# Side-chain changes in a minibinder against a Salinicoccus DUF2922 protein

The target is a DUF2922 domain-containing protein from Salinicoccus, possibly a single domain of it.

Target sequence: MEKRLVVVFNTDANRRFTMNFRNPDEGLTETELLEAADKLIASNALDPTQGKPVNVESAKVVSTETQIII

Starting binder sequence: SEEELKQYSEAEIREISQKALSGLEGLLILSSAEARRDREALLDFLLDQMPPKYRPVARVTIRRWMREKFGEENQ

Structure prediction before any mutation:
């Protein structure tokens, strides 16, 4: 089973910017996720074409399982 | 490279370095396992999200920080 953390940000251009993080920490809490995302936003290091991220719209962990049939 | 950094003022280097390390801090919390497995991929991922003019300074700053933090290369 492989996991991805999918975080969608709202931007200052009223658009959405999505980041995918591979292999998120199993113990990552909602509080830790939001604090980390806020650090990323506050850094002003990101300049996506969709606009500057300003807050988190949604965050989810997507799990993918591959079944080998043969 | 160090040669590319000569075109930046000391204040620009400091500002860009602070932004890069602050952004890296958030990224490491969200992707800690990836940072241990493929640090260059994580670096490239962050740099792709940054303005092109920041990338030379950010790359040097983050690589230096990673060497000090993880101790992978002998200096």
């Amino acid at each position: 089973m492989e996991k991805r953390l999918v975080v969608v940000f709202n931007t200052d251009a009223n658009r959405r910017f999505t980041m995918n993080f591979r292999n998120p920490d199993e113990g990552l809490t909602e509080t830790e996720l939001l604090e980390a995302a806020d650090k990323l936003i506050a850094s002003n290091a990101l300049d996506p074409t969709q606009g500057k991220p300003v807050n988190v719209e949604s965050a989810k962990v997507v799990s993918t399982e591959t079944q080998i049939i043969i | 490279s160090e040669e590319e950094l000569k075109q930046y003022s000391e204040a620009e280097i400091r500002e860009i370095s602070q932004k890069a390390l602050s952004g890296l801090e958030g990224l490491l919390i969200l992707s800690s396992a990836e940072a241990r497995r493929d640090r260059e991929a994580l670096l490239d991922f962050l740099l792709d999200q940054m303005p092109p003019k920041y990338r030379p300074v950010a790359r040097v700053t983050i690589r230096r920080w990673m060497r000090e933090k993880f101790g992978e290369e002998n200096q």

All structures and binding effects described here come from computational prediction, and none has been measured.

## Helix 3 opposite target Arg22

The first variant has arginine in place of Glu34, a residue of binder helix 3 that forms a salt bridge with target Arg22. The mutation is computed to be neutral, and the starting design remains the current lead. Arg34 finds no lasting partner, and binder Leu30 loses its contact with target Leu5. Since even a charge reversal is tolerated, the salt bridge probably contributes little.

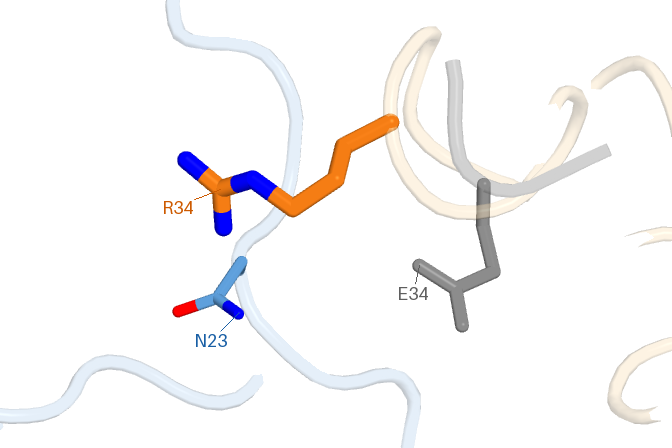
Arginine (orange) in place of binder Glu34 (gray), with target Asn23 in blue and the earlier binder superimposed on the new pose. Dashes in these pictures mark polar contacts in a single prediction; only those that persist from model to model count as bonds in the text.

Glutamine in place of Glu34 keeps the shape of the side chain that pairs with target Arg22 but removes its charge. Predicted binding is again about the same, and the mutation is not kept. Gln34 only brushes target Asn23. Elsewhere, binder Ser32 rests against target Asn23 and binder Arg36 forms a salt bridge with target Asp25, while binder Leu30 leaves target Leu5. Both variants suggest that position 34 does not need an acid.

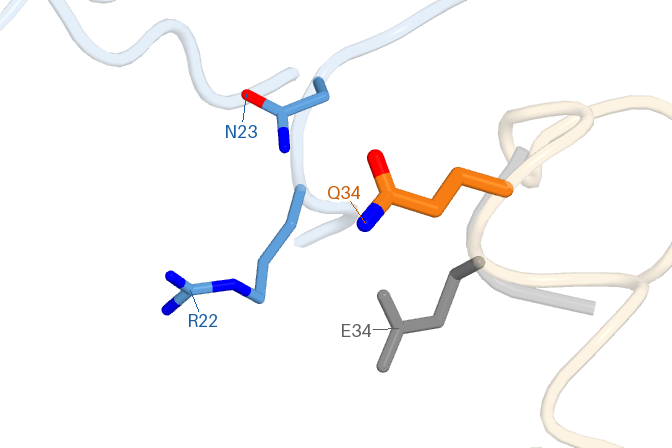
Glutamine in place of binder Glu34, shown with target Arg22 and Asn23.

## Helix 2 and the outlying helix 5

The next variant carries glutamine in place of Leu30, which extends from binder helix 2 to target Leu5, Phe21, Leu33 and Ala36. It is a poorer predicted binder, so leucine stays. The variant cannot be placed reliably on the target, which leaves its contacts unknown. A likely difficulty is that an amide buried among these nonpolar side chains would give up water without gaining hydrogen bonds.

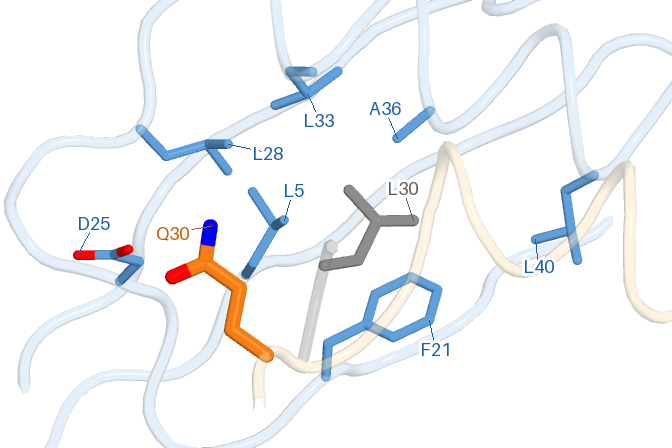
Glutamine in place of binder Leu30, superimposed on the earlier pose among target Leu5, Phe21, Leu33, Ala36 and their neighbors.

Tryptophan in place of Ile29 enlarges the adjacent binder side chain, which lies against target Ala36 and Lys39. This mutation is computed to be unfavorable and is set aside. No dependable model of the complex emerges, but the broad indole ring may be too bulky to let the helix lie close to target Ala36.

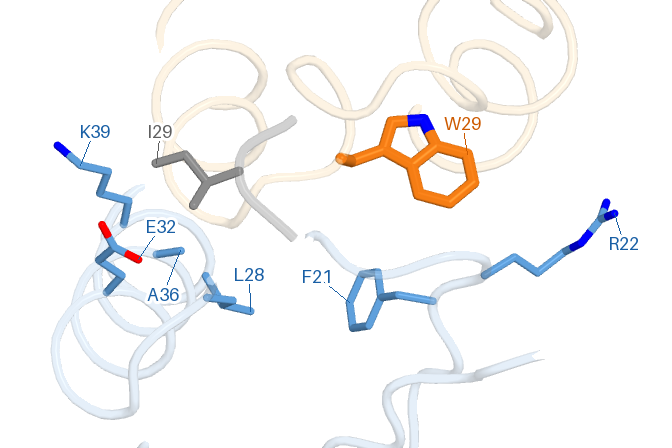
Tryptophan in place of binder Ile29, superimposed on the earlier pose with target residues including Glu32, Ala36 and Lys39.

Earlier in helix 2, the binder receives tyrosine in place of Lys19, which contacts target Asn44. Predicted binding hardly changes, and the current lead stands. Tyr19 meets the same asparagine, so either long side chain seems able to supply this contact. Farther away, binder Ser31 gains a hydrogen bond to the backbone of target Arg22, and the backbone of binder Ser32 gains one to target Asp25, without a clear net benefit.

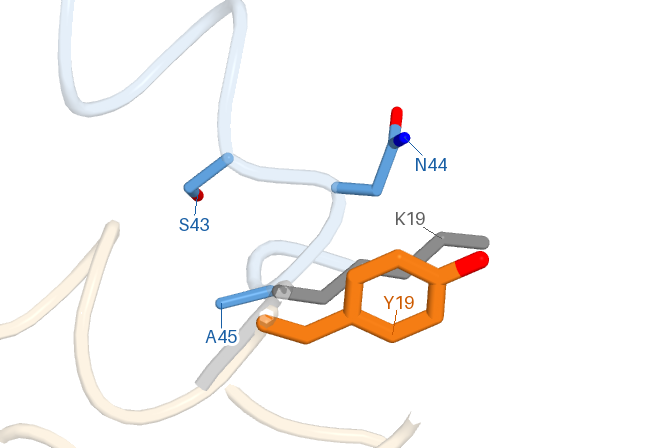
Tyrosine in place of binder Lys19, shown with target Ser43, Asn44 and Ala45.

Tyrosine in place of Met66 alters a site in binder helix 5 that has no persistent contact with the target. The computed effect is neutral, and methionine is retained. Tyr66 also stays clear of the target, which plausibly explains the tolerance. A salt bridge between binder Arg36 and target Asp25 appears again, with no evident advantage.

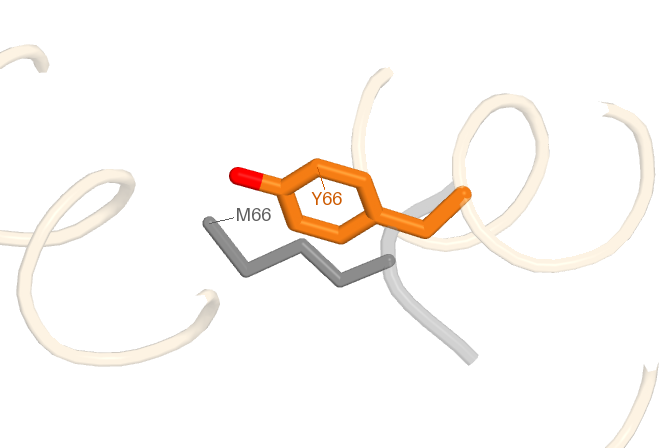
Tyrosine in place of binder Met66, with no target residue near enough to show.

Back in helix 2, arginine in place of Leu27 puts a charge where the binder rests on target Phe21. The result is a far poorer predicted binder, which is discarded. Its position on the target is too uncertain for contacts to be assigned. Presumably the guanidinium group is costly to strip of water in this largely hydrophobic part of the interface.

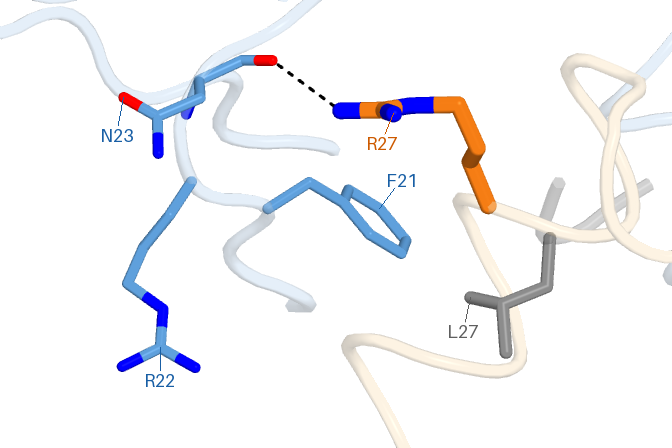
Arginine in place of binder Leu27, shown with target Phe21, Arg22 and Asn23.

## Around target Phe21 and Asp25

In the binder loop after helix 2, glutamine in place of Ser31 lengthens a side chain that only grazes target Phe21 and Arg22. The mutation is computed to be strongly favorable, and this variant becomes the current lead. Gln31 lies against target Phe21 and hydrogen-bonds to the backbone of target Arg22. Helix 2 also gains contacts: binder Lys19 meets target Ser43, binder Ser22 hydrogen-bonds to the backbone of target Lys39, and binder Leu27 reaches target Leu40. Glutamine appears to offer a useful combination, with methylene groups to cover the aromatic ring and an amide that can reach the main chain.

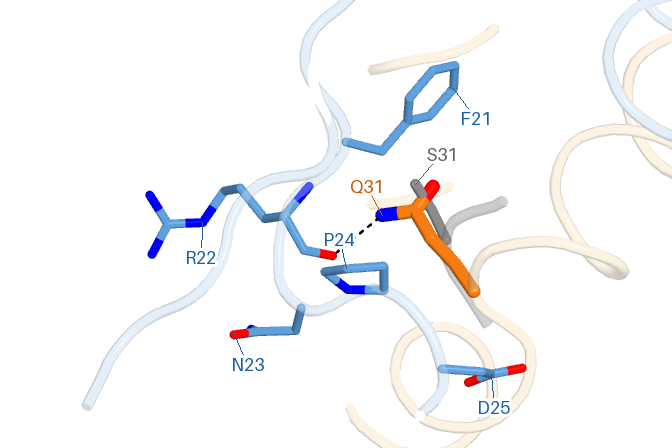
Glutamine in place of binder Ser31, shown with the target segment from Phe21 to Asp25.

With Gln31 retained, the next mutation is isoleucine in place of Leu27, the binder residue now touching target Phe21 and Leu40. This variant is a much better predicted binder and takes over as the current lead, carrying both mutations forward. Yet Ile27 makes only glancing contact with those residues. Binder Lys19 trades target Ser43 for Ala45, binder Ser22 loses its bond to target Lys39, and binder Leu30 leaves target Leu33. The contacts do not explain so large a gain, although a nonpolar side chain that branches nearer the backbone might seat the helix more comfortably.

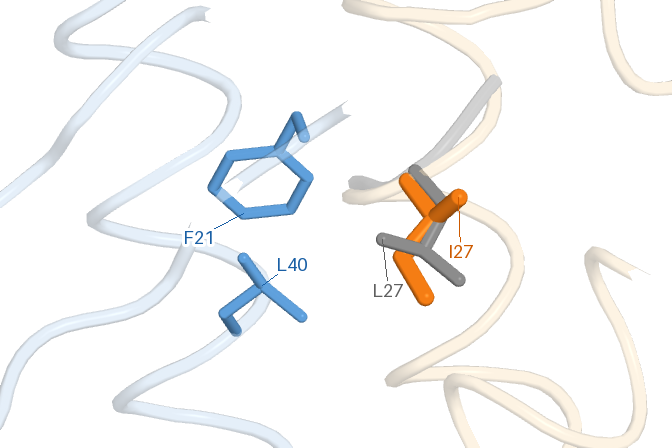
Isoleucine in place of binder Leu27, shown with target Phe21 and Leu40.

Isoleucine in place of Ala33 adds bulk early in binder helix 3, where the alanine backbone hydrogen-bonds to target Asp25. The change is computed to be highly unfavorable, and alanine stays. Ile33 loses that bond and makes no stable contact of its own. Helix 2 contacts shift too: binder Ile27 settles on target Phe21 and Leu40, while binder Ile29 parts from target Glu32 and Glu35. A branched side chain may prevent this turn from presenting its backbone to the aspartate, and the extra packing evidently does not compensate.

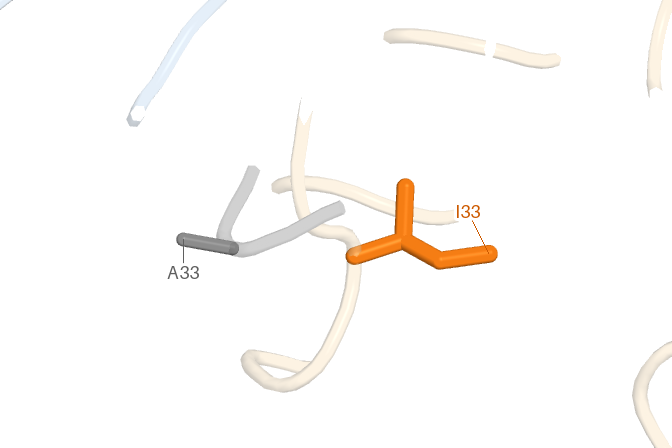
Isoleucine in place of binder Ala33, with the earlier binder superimposed on the new pose and no target residue near enough to show.

## Helix 4 and the flank at target Lys39

Asparagine in place of Asp48 removes a charge from binder helix 4, at a site with no regular target partner. The variant is neither a better nor a poorer predicted binder and is not adopted. Asn48 likewise makes no sustained contact, suggesting that this charge matters little to the interface.

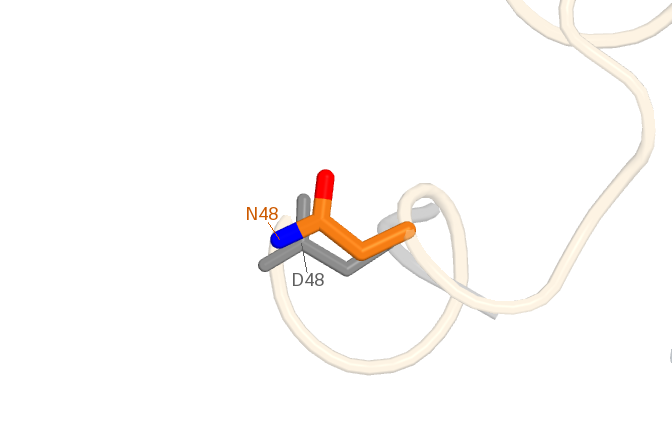
Asparagine in place of binder Asp48, with no target residue within drawing distance.

In the same binder helix, valine in place of Ala41 changes another residue without a lasting target contact. This is a far poorer predicted binder, so the current lead is unchanged. Val41 just reaches target Arg22, and binder Arg37 is no longer close to that like charge. Neither difference accounts for the loss. One possibility is that valine, which is bulkier and forms helices less readily than alanine, disturbs the binder's own packing.

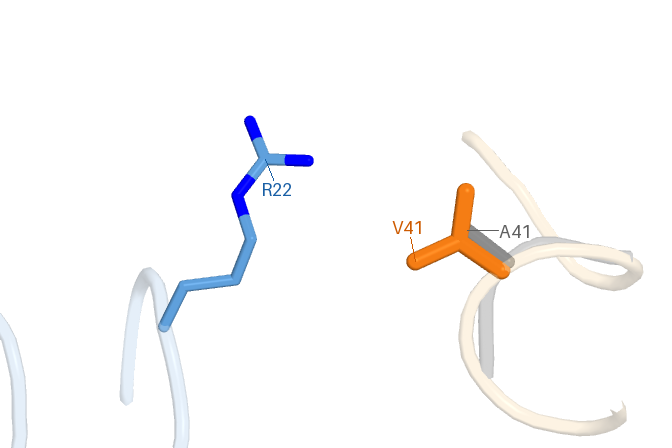
Valine in place of binder Ala41, shown with target Arg22.

On binder helix 2, glutamine in place of Glu25 neutralizes a side chain that lies along target Lys39 and formed a salt bridge with it in the starting design. The mutation is computed to be very unfavorable and is dropped. Gln25 scarcely meets the lysine. At a distance, binder Gln31 loses its hold on target Phe21 and Arg22, and binder Ser32 gives up its backbone bond to target Asp25 while bonding to target Asn23. Attraction between the glutamate and the lysine may therefore help keep the helix and the following loop in register.

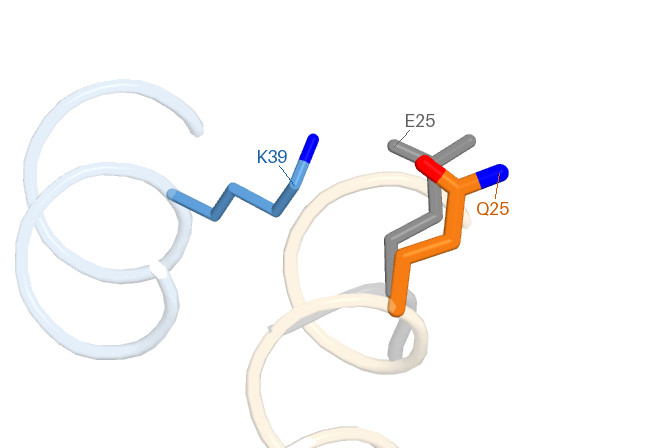
Glutamine in place of binder Glu25, shown with target Lys39.

## The binder loops and the start of helix 3

Tryptophan in place of Gln31 exchanges the binder side chain that covers target Phe21 and bonds to the backbone of target Arg22. A much poorer predicted binder results, and glutamine is kept. Trp31 preserves both interactions, also packs against target Arg22, and bonds through its backbone to target Asp25. Binder Glu34, however, loses its hydrogen bond and packing with target Asn23. The local contacts give no clear reason for the decline, though accommodating the large ring may displace helix 3.

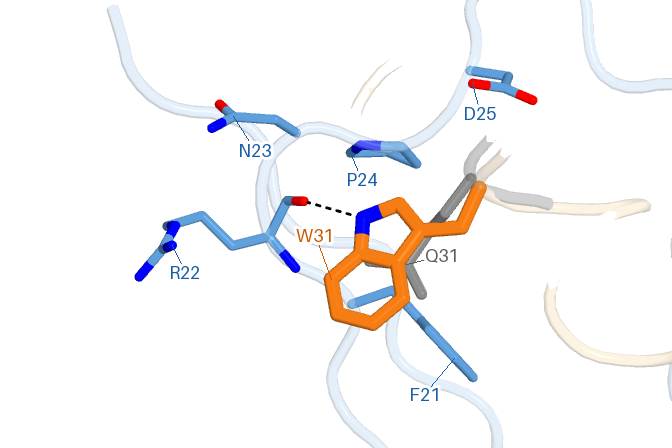
Tryptophan in place of binder Gln31, shown with target Phe21, Arg22, Asn23, Pro24 and Asp25.

Threonine in place of Ser32 adds a methyl group to a binder residue that hydrogen-bonds to target Asp25 through both backbone and side chain. The mutation is computed to be roughly neutral, and serine remains. Thr32 keeps only the backbone bond, while binder Glu34 stops packing against target Asn23 and binder Arg37 is no longer near target Arg22. The bond made by the serine hydroxyl thus seems dispensable.

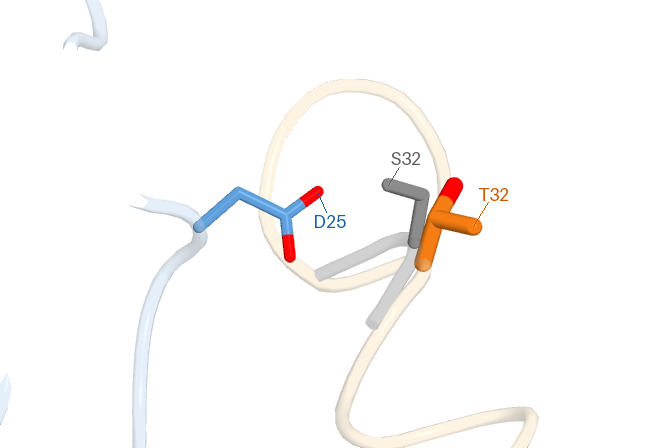
Threonine in place of binder Ser32, shown with target Asp25.

Glutamate in place of Gln31 substitutes an acid of similar shape for the binder amide that engages target Phe21 and the Arg22 backbone. This mutation is computed to be strongly unfavorable and is not carried forward. The model yields no trustworthy bound arrangement. A carboxylate cannot donate a hydrogen bond to a backbone carbonyl and is costly to bury against an aromatic ring. Together with the serine and tryptophan results, this suggests that the site prefers an uncharged donor of intermediate size.

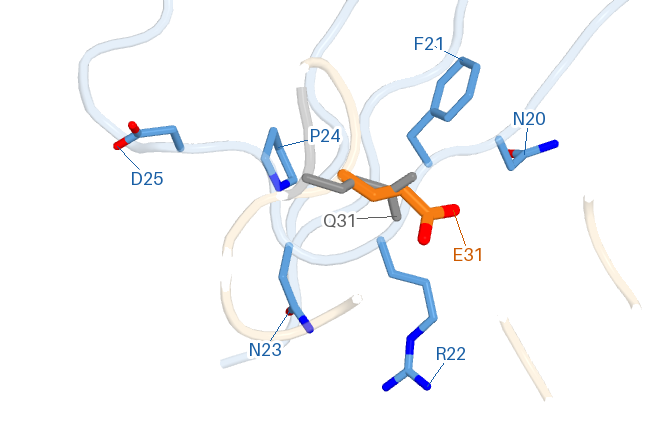
Glutamate in place of binder Gln31, shown with the target segment from Asn20 to Asp25.

In the loop after helix 4, the binder takes phenylalanine in place of Met50, which rests on target Ala45. The variant is a far poorer predicted binder, and methionine stays. Phe50 still touches the alanine, but neighboring binder Gln49 loses its main-chain hydrogen bond with target Asp47. Binder Lys19, Ser22 and Leu30 also regain contacts they had before Ile27 was introduced. The rigid ring probably fits less readily than flexible methionine and pushes the adjoining backbone out of position.

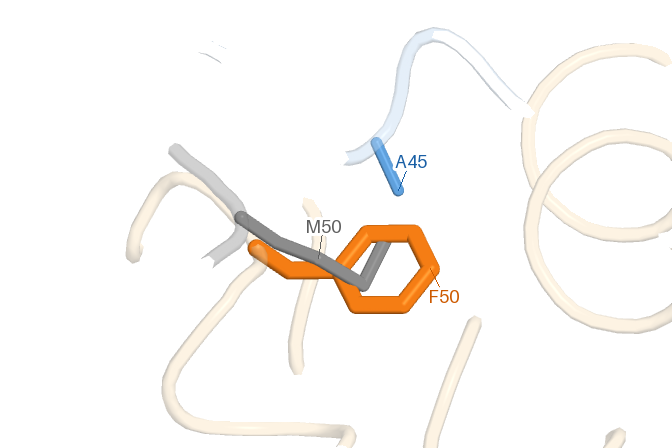
Phenylalanine in place of binder Met50, shown with target Ala45.

## The interface as a whole

The best design overall has isoleucine in place of Leu27 and glutamine in place of Ser31. It is a far better predicted binder than the starting design, and its interface is modelled with confidence.

Final binder sequence: SEEELKQYSEAEIREISQKALSGLEGILILQSAEARRDREALLDFLLDQMPPKYRPVARVTIRRWMREKFGEENQ

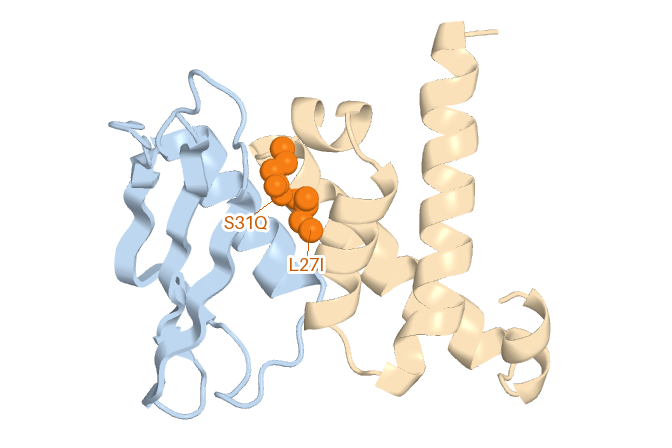
The final complex, with the target in pale blue, the binder in pale orange and the changed side chains, Ile27 and Gln31, as orange spheres.

The predictions favor an aliphatic face on binder helix 2, with Leu30 against target Leu5, Phe21 and Ala36, Ile29 along the target helix from Glu32 to Lys39, and Ile27 lightly touching target Phe21 and Leu40. Beside this face, they favor an acid at binder position 25, opposite target Lys39. Glutamine is the preferred residue among those tried at binder position 31, where it engages target Phe21 and the backbone of Arg22, and small residues at binder positions 32 and 33 offer their backbones to target Asp25.

On the other side of the modelled interface, binder Met50 covers target Ala45 and binder Gln49 pairs with the backbone of target Asp47. Binder Phe45 lies across target Met19 to Phe21, although neither it nor Gln49 was varied. Binder positions 19, 34, 48 and 66 tolerate the substitutions tried. In the binder, the predictions disfavor a positive charge at position 27, a polar amide at 30, a negative charge at 31, loss of the charge at 25, aromatic bulk at 29, 31 or 50, and β-branched replacements for Ala33 and Ala41.